Side-chain replacements in an antibody Fv directed at a bacterial heavy-metal-associated domain

The surface covered by the binder consists mainly of helices and their adjoining loops, where hydrophobic side chains lie among charged ones. It belongs to a bacterial heavy-metal-associated domain-containing protein, and the binder is an antibody Fv. All structures and outcomes described here come from computation, and none has been measured experimentally.

Target sequence: MEERKIKIPAISCHHCKMTIERALSELAGIRSVEVDEQAKTALIVWDAPLTWELIAQTLAEIGYPPEA

Starting design: VH: EVQLVESGGGLVQPGGSLRLSCAASGFIFSVFAMNWVRQAPGKGLEWVGEIGNEKKGGTTHYAESVKGRFTISRDDSKNSLYLQMNSLKTEDTAVYYCARAIRYKYGGTLVAFNIGPWGQGTTVTVSS VL: DIVMTQTPLSLSVTPGQPASISCKSSQSLLDSDGFSVLNWVLQKPGQSPQRLIYEASRRFSGVPDRFSGSGSGTDFTLKISRVEAEDVGVYYCMQGLGIATFGQGTKLEIK

Predicted starting complex, target first:
Amino acid sequence: MEERKIKIPAISCHHCKMTIERALSELAGIRSVEVDEQAKTALIVWDAPLTWELIAQTLAEIGYPPEA
Amino acid sequence: EVQLVESGGGLVQPGGSLRLSCAASGFIFSVFAMNWVRQAPGKGLEWVGEIGNEKKGGTTHYAESVKGRFTISRDDSKNSLYLQMNSLKTEDTAVYYCARAIRYKYGGTLVAFNIGPWGQGTTVTVSS
Amino acid sequence: DIVMTQTPLSLSVTPGQPASISCKSSQSLLDSDGFSVLNWVLQKPGQSPQRLIYEASRRFSGVPDRFSGSGSGTDFTLKISRVEAEDVGVYYCMQGLGIATFGQGTKLEIK
């Protein structure tokens, strides 16, 4: 089980939160996704074989790249 | 980089069978749902079916035009997607693409989201 | 099945001019959260399809900002503010509610 809280600067509204949570929650290996739209952060918990690199790639594809 | 490569296309007579393969690389295959989409010569895109990821137990759904004749399967240990086509008809003639997808559940309904990237396609010709 | 209808089926545009493609669905594509499950896909000549737009108006990464999508429910539009030579191809709308279905395609050509 791995956990990361990350900043996503492109978050601007509740719609953004819902899009991110829906896109990630159905990936095999995701345990939870919680977006804080005010702080522009996401708390993501997942299991192997899913990797952070794949999560970050998925976010970037839909226009929500994590901050470096 | 994400790559999807279809193979197994060819010429087959009506009533015949053919098995297509799609080899995936550059991503963790078991994480994603997968789709088959076809394109008849000079025509538009037509969705053929899908298979869910490990989280969804590999459930399948098919277009009405292929139900009972086509079977989608996957082998996550080989990063491979398959389409078994039986009782082929001339209207099954097309380029067949595999495509990666994310599906999410909304109100009890699975929604296809983020279909792509797509493979290069493999050609199936059903002709006497 | 949800029927997706595109107009026009063919469009010829002078470079630098705008283009607009309509897509209409036989049923509402709104989910209960207010998202329209409508995508736009481009197939360039001799190439595989590529993603453009999801949720009616959101661009995928790498899609130029001259592409914009709008609409909700049953009526949707894809606009290209200034058509370039690389935009040539067939544009499809696709609904993803339940099973996926595509419109007939709109062929975009340069005059």
């Amino acid at each position: 089980m791995e956990e990361r809280k990350i900043k996503i600067p492109a978050i601007s509204c509740h719609h953004c939160k819902m899009t991110i949570e829906r896109a990630l929650s159905e990936l095999a290996g995701i345990r939870s996704v919680e977006v804080d739209e005010q702080a522009k952060t996401a708390l993501i918990v997942w299991d192997a074989p899913l990797t952070w690199e794949l999560i970050a790639q998925t976010l970037a594809e839909i226009g929500y790249p994590p901050e470096a | 980089e994400v790559q999807l490569v279809e193979s197994g296309g060819g010429l087959v007579q009506p009533g015949g069978s053919l098995r297509l393969s799609c080899a995936a690389s550059g991503f963790i295959f078991s994480v994603f749902a997968m789709n088959w989409v076809r394109q008849a010569p000079g025509k538009g895109l037509e969705w053929v079916g899908e298979i869910g990821n490990e989280k969804k137990g590999g459930t399948t759904h098919y277009a009405e035009s292929v139900k009972g004749r086509f079977t989608i399967s996957r082998d996550d240990s080989k990063n491979s997607l398959y389409l078994q086509m039986n009782s082929l008809k001339t209207e099954d003639t097309a380029v067949y693409y595999c495509a990666r997808a994310i599906r999410y559940k909304y109100g009890g309904t699975l929604v296809a989201f983020n279909i792509g990237p797509w493979g290069q396609g493999t050609t199936v010709t059903v002709s006497s | 099945d949800i029927v997706m209808t595109q107009t026009p089926l063919s469009l010829s545009v002078t470079p630098g001019q705008p283009a607009s493609i309509s897509c209409k669905s036989s049923q509402s594509l709104l989910d209960s959260d207010g998202f329209s499950v409508l995508n736009w896909v481009l197939q360039k000549p001799g190439q595989s399809p590529q993603r453009l737009i999801y949720e009616a108006s959101r661009r995928f990464s790498g899609v130029p900002d001259r592409f914009s999508g709008s609409g909700s429910g049953t009526d949707f539009t894809l606009k290209i503010s200034r058509v370039e030579a690389e935009d040539v191809g067939v544009y499809y709308c696709m609904q993803g509610l339940g099973i996926a279905t595509f419109g007939q395609g709109t062929k975009l050509e340069i005059k």

Binder residues are marked HC (heavy chain) or LC (light chain) and numbered sequentially along each chain; unmarked residues are the target's. In the starting model, CDR-H1 covers Leu27, Pro49, Leu50 and Leu54, while CDR-H2 meets the loop around Glu26. CDR-H3 and the light chain share the helical surface bearing Thr19, Arg22, Ala23, Glu61 and Ile62. Each candidate derives from, and is compared with, the current lead, initially the starting design.

1. Combining HC p.Asn53Val with LC p.Ser61Trp gives a candidate that underperforms in silico. In the lead, HC Asn53 in CDR-H2 hydrogen-bonds to the Glu26 backbone, and LC Ser61 in CDR-L2 lies against Glu61, bonded backbone to backbone. The candidate cannot be placed reliably on the target. Valine's lack of a polar group or tryptophan's bulk could be responsible.

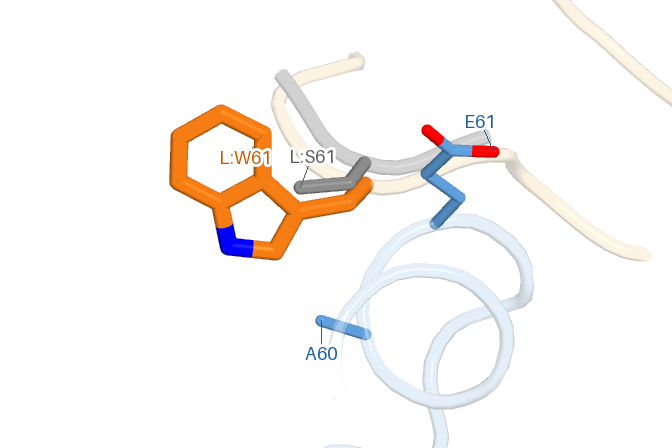
LC p.Ser61Trp beside Ala60 and Glu61, with the old side chain in gray, the new one in orange and target residues in blue. Throughout, dashed lines are the polar contacts of just the one model drawn; the description keeps to bonds found in a majority of the models.

2. HC p.Phe113Leu, in CDR-H3, underperforms the current lead in silico. The phenylalanine rests on Ala23, whereas the leucine's position is uncertain. Since both are hydrophobic, the ring's size or flat shape probably matters against this helix.

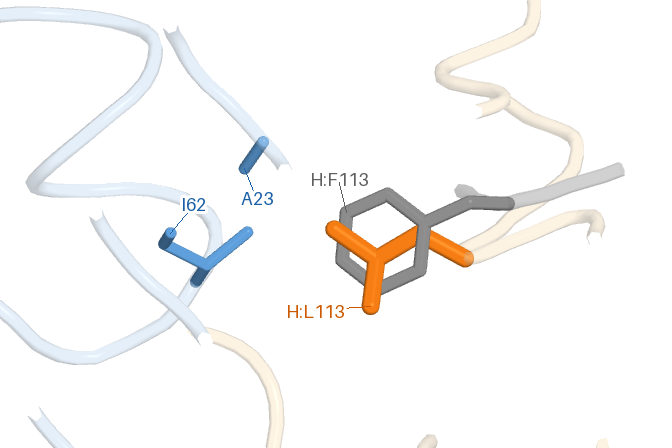
HC p.Phe113Leu with target Ala23 and Ile62.

3. With HC p.Ile28Thr, in CDR-H1, computed performance is essentially unchanged, and the lead stays. Isoleucine contacts Pro49, Leu50 and Leu54, while the smaller, more polar threonine keeps only Pro49. This position's contacts with the two leucines therefore appear dispensable.

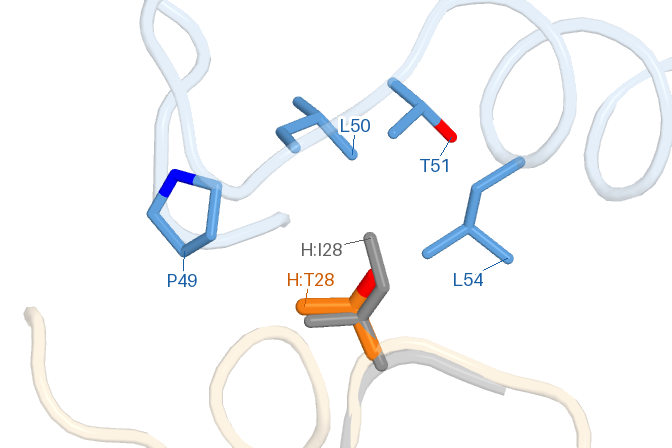
HC p.Ile28Thr with target Pro49, Leu50, Thr51 and Leu54.

4. The CDR-L2 replacement LC p.Phe60Leu underperforms in silico. The original ring only grazes Glu61, and no dependable complex emerges with leucine. Direct contacts do not explain the decline, although the ring may support the surrounding binder structure.

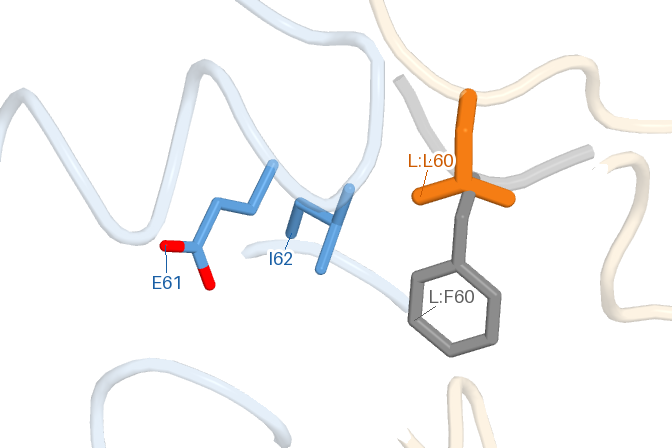
LC p.Phe60Leu with target Glu61 and Ile62.

5. Together, HC p.Tyr106Asn and LC p.Arg58Asn outperform the starting design in silico, and both pass into the new lead. HC position 106, in CDR-H3, has no persistent target contact before or after. In CDR-L2, LC Arg58 hydrogen-bonds to Tyr64, and asparagine gives up that bond without forming another. The contacts leave the gain unexplained, and neither replacement can be credited alone.

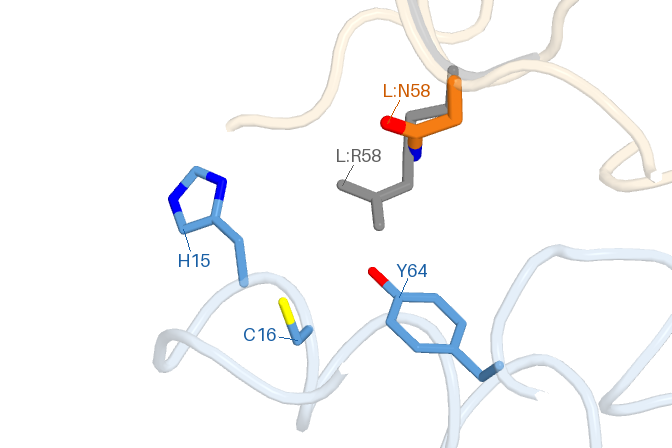
LC p.Arg58Asn with target His15, Cys16 and Tyr64.

6. A candidate carrying HC p.Lys55Arg and HC p.Phe113Ala underperforms by a wide margin in silico. In the lead, HC Lys55 in CDR-H2 hydrogen-bonds to the Ser25 backbone and lies along Glu26 and Ala28, while HC Phe113 covers Thr19 and Ala23. The new contacts cannot be assigned with confidence. Loss of the ring is a plausible cause, given candidate 2, but the arginine may contribute.

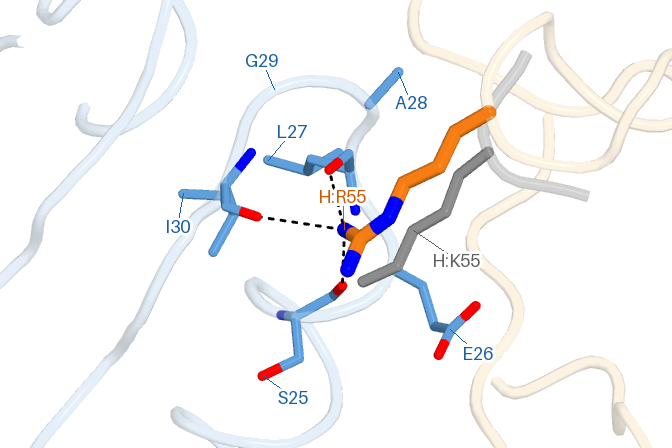
HC p.Lys55Arg with the target segment from Ser25 to Ile30.

7. HC p.Asn53His substantially underperforms in silico. Histidine preserves the hydrogen bond to the Glu26 backbone and adds contact with Ala28. However, HC Val31 in CDR-H1 also settles against Ala28 and loses Leu27, Leu50 and Leu54. The larger side chain seems to draw the neighbouring loop off its hydrophobic patch.

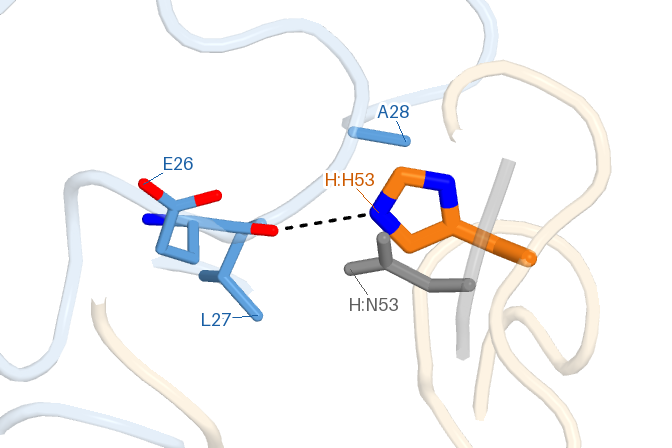
HC p.Asn53His with target Glu26, Leu27 and Ala28.

8. When HC p.Lys56Arg accompanies HC p.Tyr104Lys, the design underperforms severely in silico. HC Lys56 in CDR-H2 forms a salt bridge with Glu26, and HC Tyr104 in CDR-H3 lies against Glu26 and Arg22, hydrogen-bonding to the latter. No trustworthy arrangement is found for the candidate. Arginine conserves the charge, whereas lysine removes a ring and may be repelled by Arg22, but their effects are not separated.

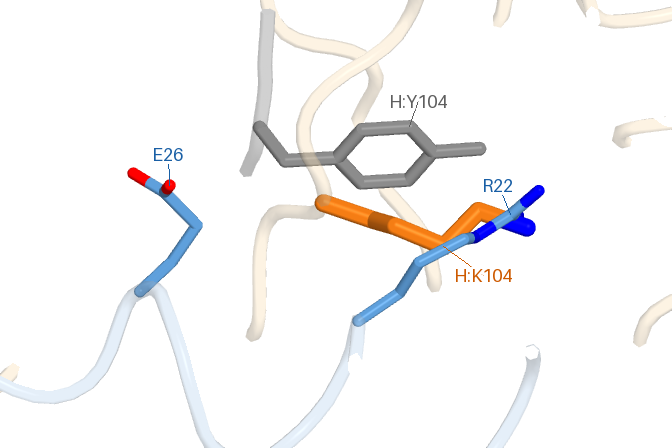
HC p.Tyr104Lys, superimposed on the earlier design's pose, with target Arg22 and Glu26.

9. Pairing HC p.Glu54Phe with HC p.Ile102Tyr leads to marked underperformance in silico. HC Glu54 in CDR-H2 scarcely reaches Ala28, and HC Ile102 in CDR-H3 sits against Leu27. Either aromatic replacement may be too large for its site, though the modelled complex is too uncertain to show this.

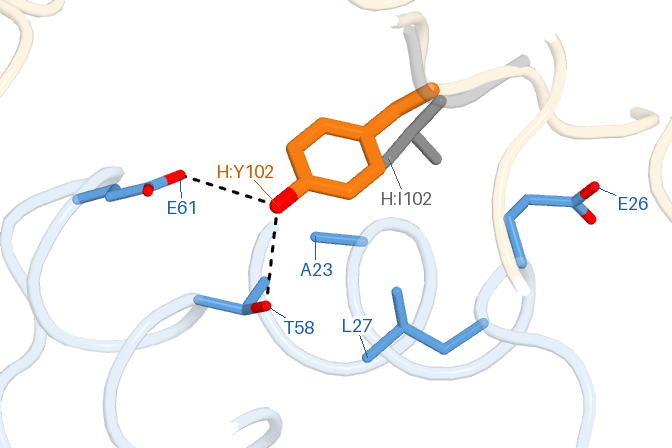
HC p.Ile102Tyr with target Ala23, Glu26, Leu27, Thr58 and Glu61.

10. HC p.Tyr104Arg with LC p.Ser61Asp greatly underperforms the current lead in silico. The tyrosine engages Arg22 and Glu26 and the serine adjoins Glu61, but their successors have no reliable placement. Each could bring like charges together: arginine near Arg22, and aspartate near Glu61.

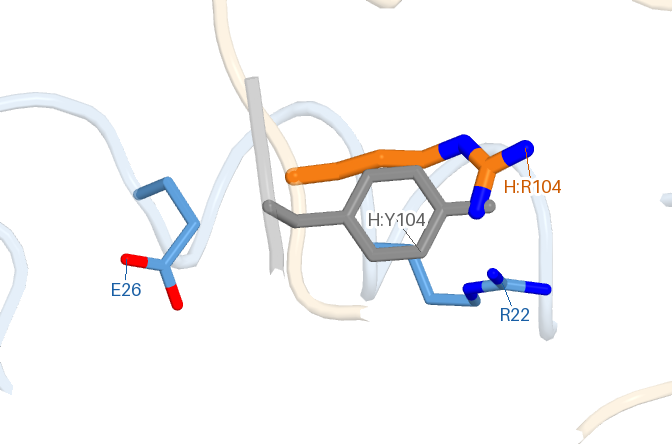
HC p.Tyr104Arg with target Arg22 and Glu26.

11. The candidate bearing HC p.Phe113Ile underperforms in silico. Isoleucine retains Ala23 but loses Thr19, and the salt bridge from LC Glu55 to Arg22 also disappears. As with leucine, a smaller aliphatic group appears to fill this site less well than the ring.

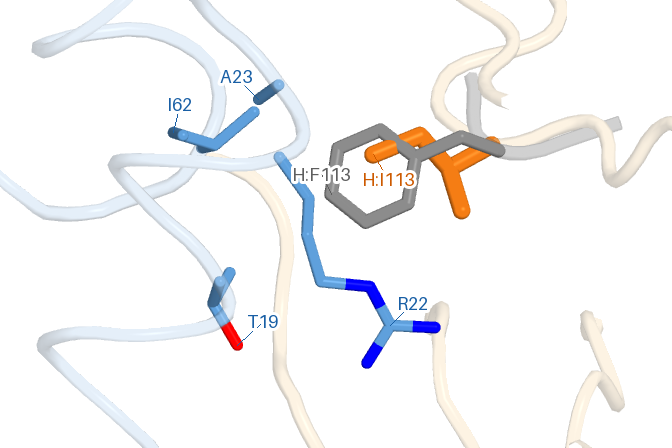
HC p.Phe113Ile with target Thr19, Arg22, Ala23 and Ile62.

12. LC p.Glu55Asp, in CDR-L2, performs on a par with the lead in silico and is not retained. The shorter acid keeps the salt bridge with Arg22 but loses the hydrogen bond to Thr19, while LC Asp33 loses its own bridge to Arg22. Preserving the charge pair at LC position 55 may be sufficient.

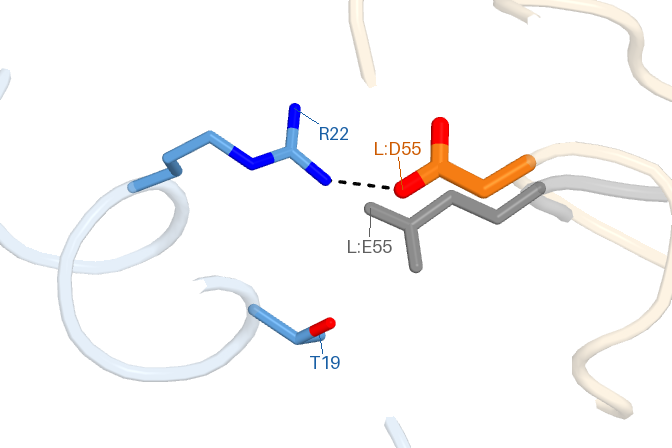
LC p.Glu55Asp with target Thr19 and Arg22.

13. HC p.Arg103Lys, in CDR-H3, outperforms by a wide margin in silico, and this candidate becomes the current lead. Arginine only brushes Glu26, and lysine is similarly peripheral to Arg22 and Glu26. Elsewhere, Glu26 gains a salt bridge from HC Lys55 and packing from HC Lys105 and HC Leu110, while HC Ile102 leaves Leu27 and HC Tyr104 loses its hydrogen bond to Arg22. The benefit is probably indirect, with the smaller cation letting the loops settle around Glu26.

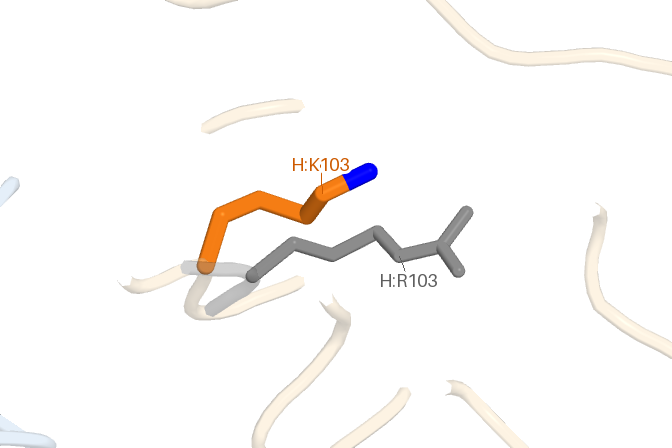
HC p.Arg103Lys, with no target residue near enough to be drawn.

14. Introducing HC p.Tyr104Phe and LC p.Phe60Arg makes the design underperform sharply in silico. In the lead, the tyrosine rests on Arg22, and LC Phe60 lightly touches Glu61 and Ile62; the candidate's binding geometry is unresolved. The tyrosine's bond to Arg22 is already absent, so suspicion falls on the loss of the LC ring, as in candidate 4, although neither replacement is isolated.

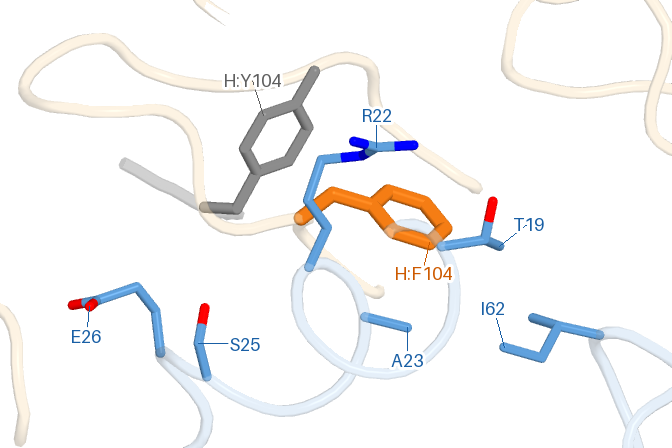
HC p.Tyr104Phe, superimposed on the earlier design's pose, with target residues including Arg22, Ala23 and Glu26.

15. The CDR-H1 replacement HC p.Ser30Ala roughly matches the lead in silico and is not carried forward. Serine skims Ala28 and Pro49, and alanine only Ala28, suggesting that the hydroxyl contributes little at this edge.

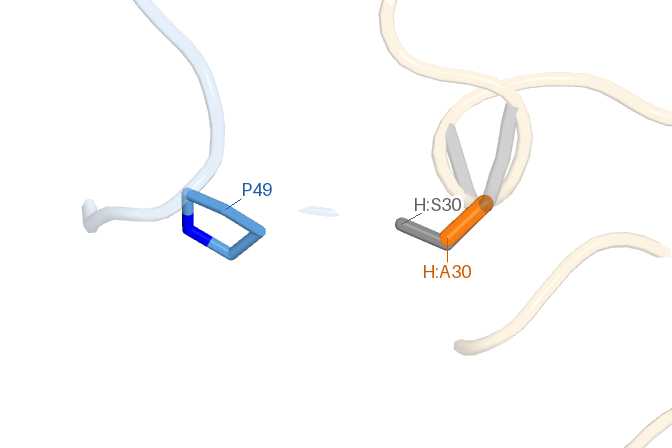
HC p.Ser30Ala with target Pro49.

16. With HC p.Asn53Tyr and LC p.Asp33Phe, the candidate underperforms heavily in silico. Tyrosine trades the bond to the Glu26 backbone for contact with Ala28. HC Val31 gains packing on Ala28 but loses its backbone bond there, along with Leu27 and Leu50, a shift recalling candidate 7. In CDR-L1, phenylalanine lies against Arg22 but forfeits the aspartate's salt bridge and its Met18 contact. Either disturbance could account for the decline.

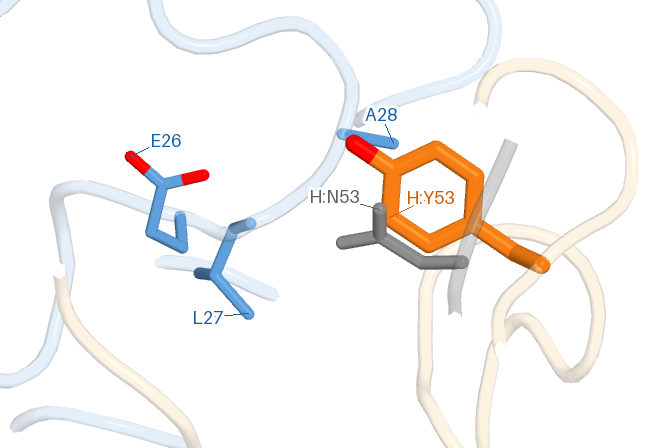
HC p.Asn53Tyr with target Glu26, Leu27 and Ala28.

17. LC p.Asp31Trp, in CDR-L1, greatly underperforms in silico. The aspartate, salt-bridged to Arg22 in the starting design, only just reaches it in the current lead. Tryptophan finds no lasting contact, while HC Leu110 loses Glu26 and HC Phe113 loses Thr19. Added bulk or lost negative charge may thus unsettle CDR-H3.

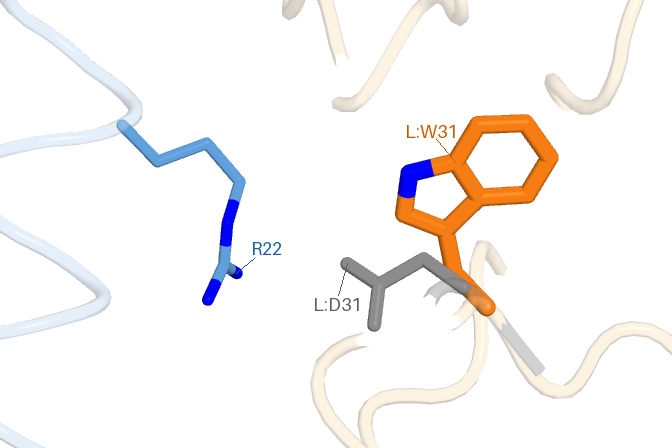
LC p.Asp31Trp with target Arg22.

The best design overall is candidate 13, which carries HC p.Arg103Lys, HC p.Tyr106Asn and LC p.Arg58Asn. It far outperforms the starting design in silico, and its interface is predicted with confidence.

Final design: VH: EVQLVESGGGLVQPGGSLRLSCAASGFIFSVFAMNWVRQAPGKGLEWVGEIGNEKKGGTTHYAESVKGRFTISRDDSKNSLYLQMNSLKTEDTAVYYCARAIKYKNGGTLVAFNIGPWGQGTTVTVSS VL: DIVMTQTPLSLSVTPGQPASISCKSSQSLLDSDGFSVLNWVLQKPGQSPQRLIYEASNRFSGVPDRFSGSGSGTDFTLKISRVEAEDVGVYYCMQGLGIATFGQGTKLEIK

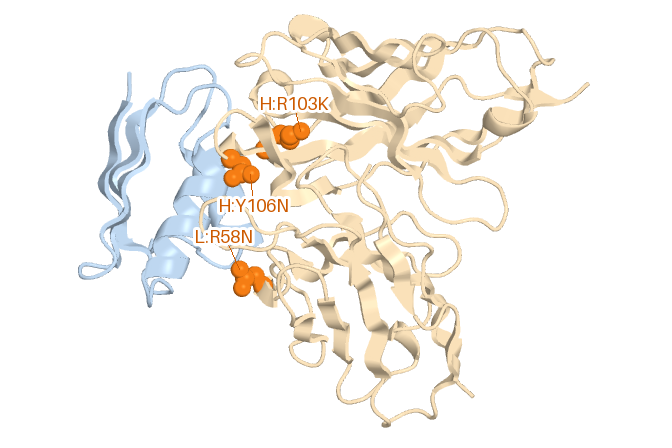
The final complex, with the target in pale blue, the binder in pale orange and side chains that differ from the start as orange spheres.

For this target, the predictions favor complementary charges: HC Lys55 and HC Lys56 at Glu26, HC Arg100 and LC Arg51 at Glu61, and LC Asp33 with an acid at LC position 55 facing Arg22. They also favor hydrophobic cover, with HC Val31 and HC Phe32 over Leu27 and Leu54, and the rings of HC Tyr104, HC Phe113, LC Phe35 and LC Tyr54 against the helices. Several of these assignments rest on modelled contacts alone, but single replacements support keeping phenylalanine at HC 113 and LC 60, a compact asparagine at HC 53 and aspartate at LC 31.

The computed gains arise at the margins of the interface, most clearly with lysine at HC 103, while HC 28 and HC 30 tolerate smaller residues. The predictions argue against exchanging the two phenylalanines for aliphatic residues, against bulky rings at HC 53 or LC 31 and, less certainly, against like charges beside Arg22 or Glu61.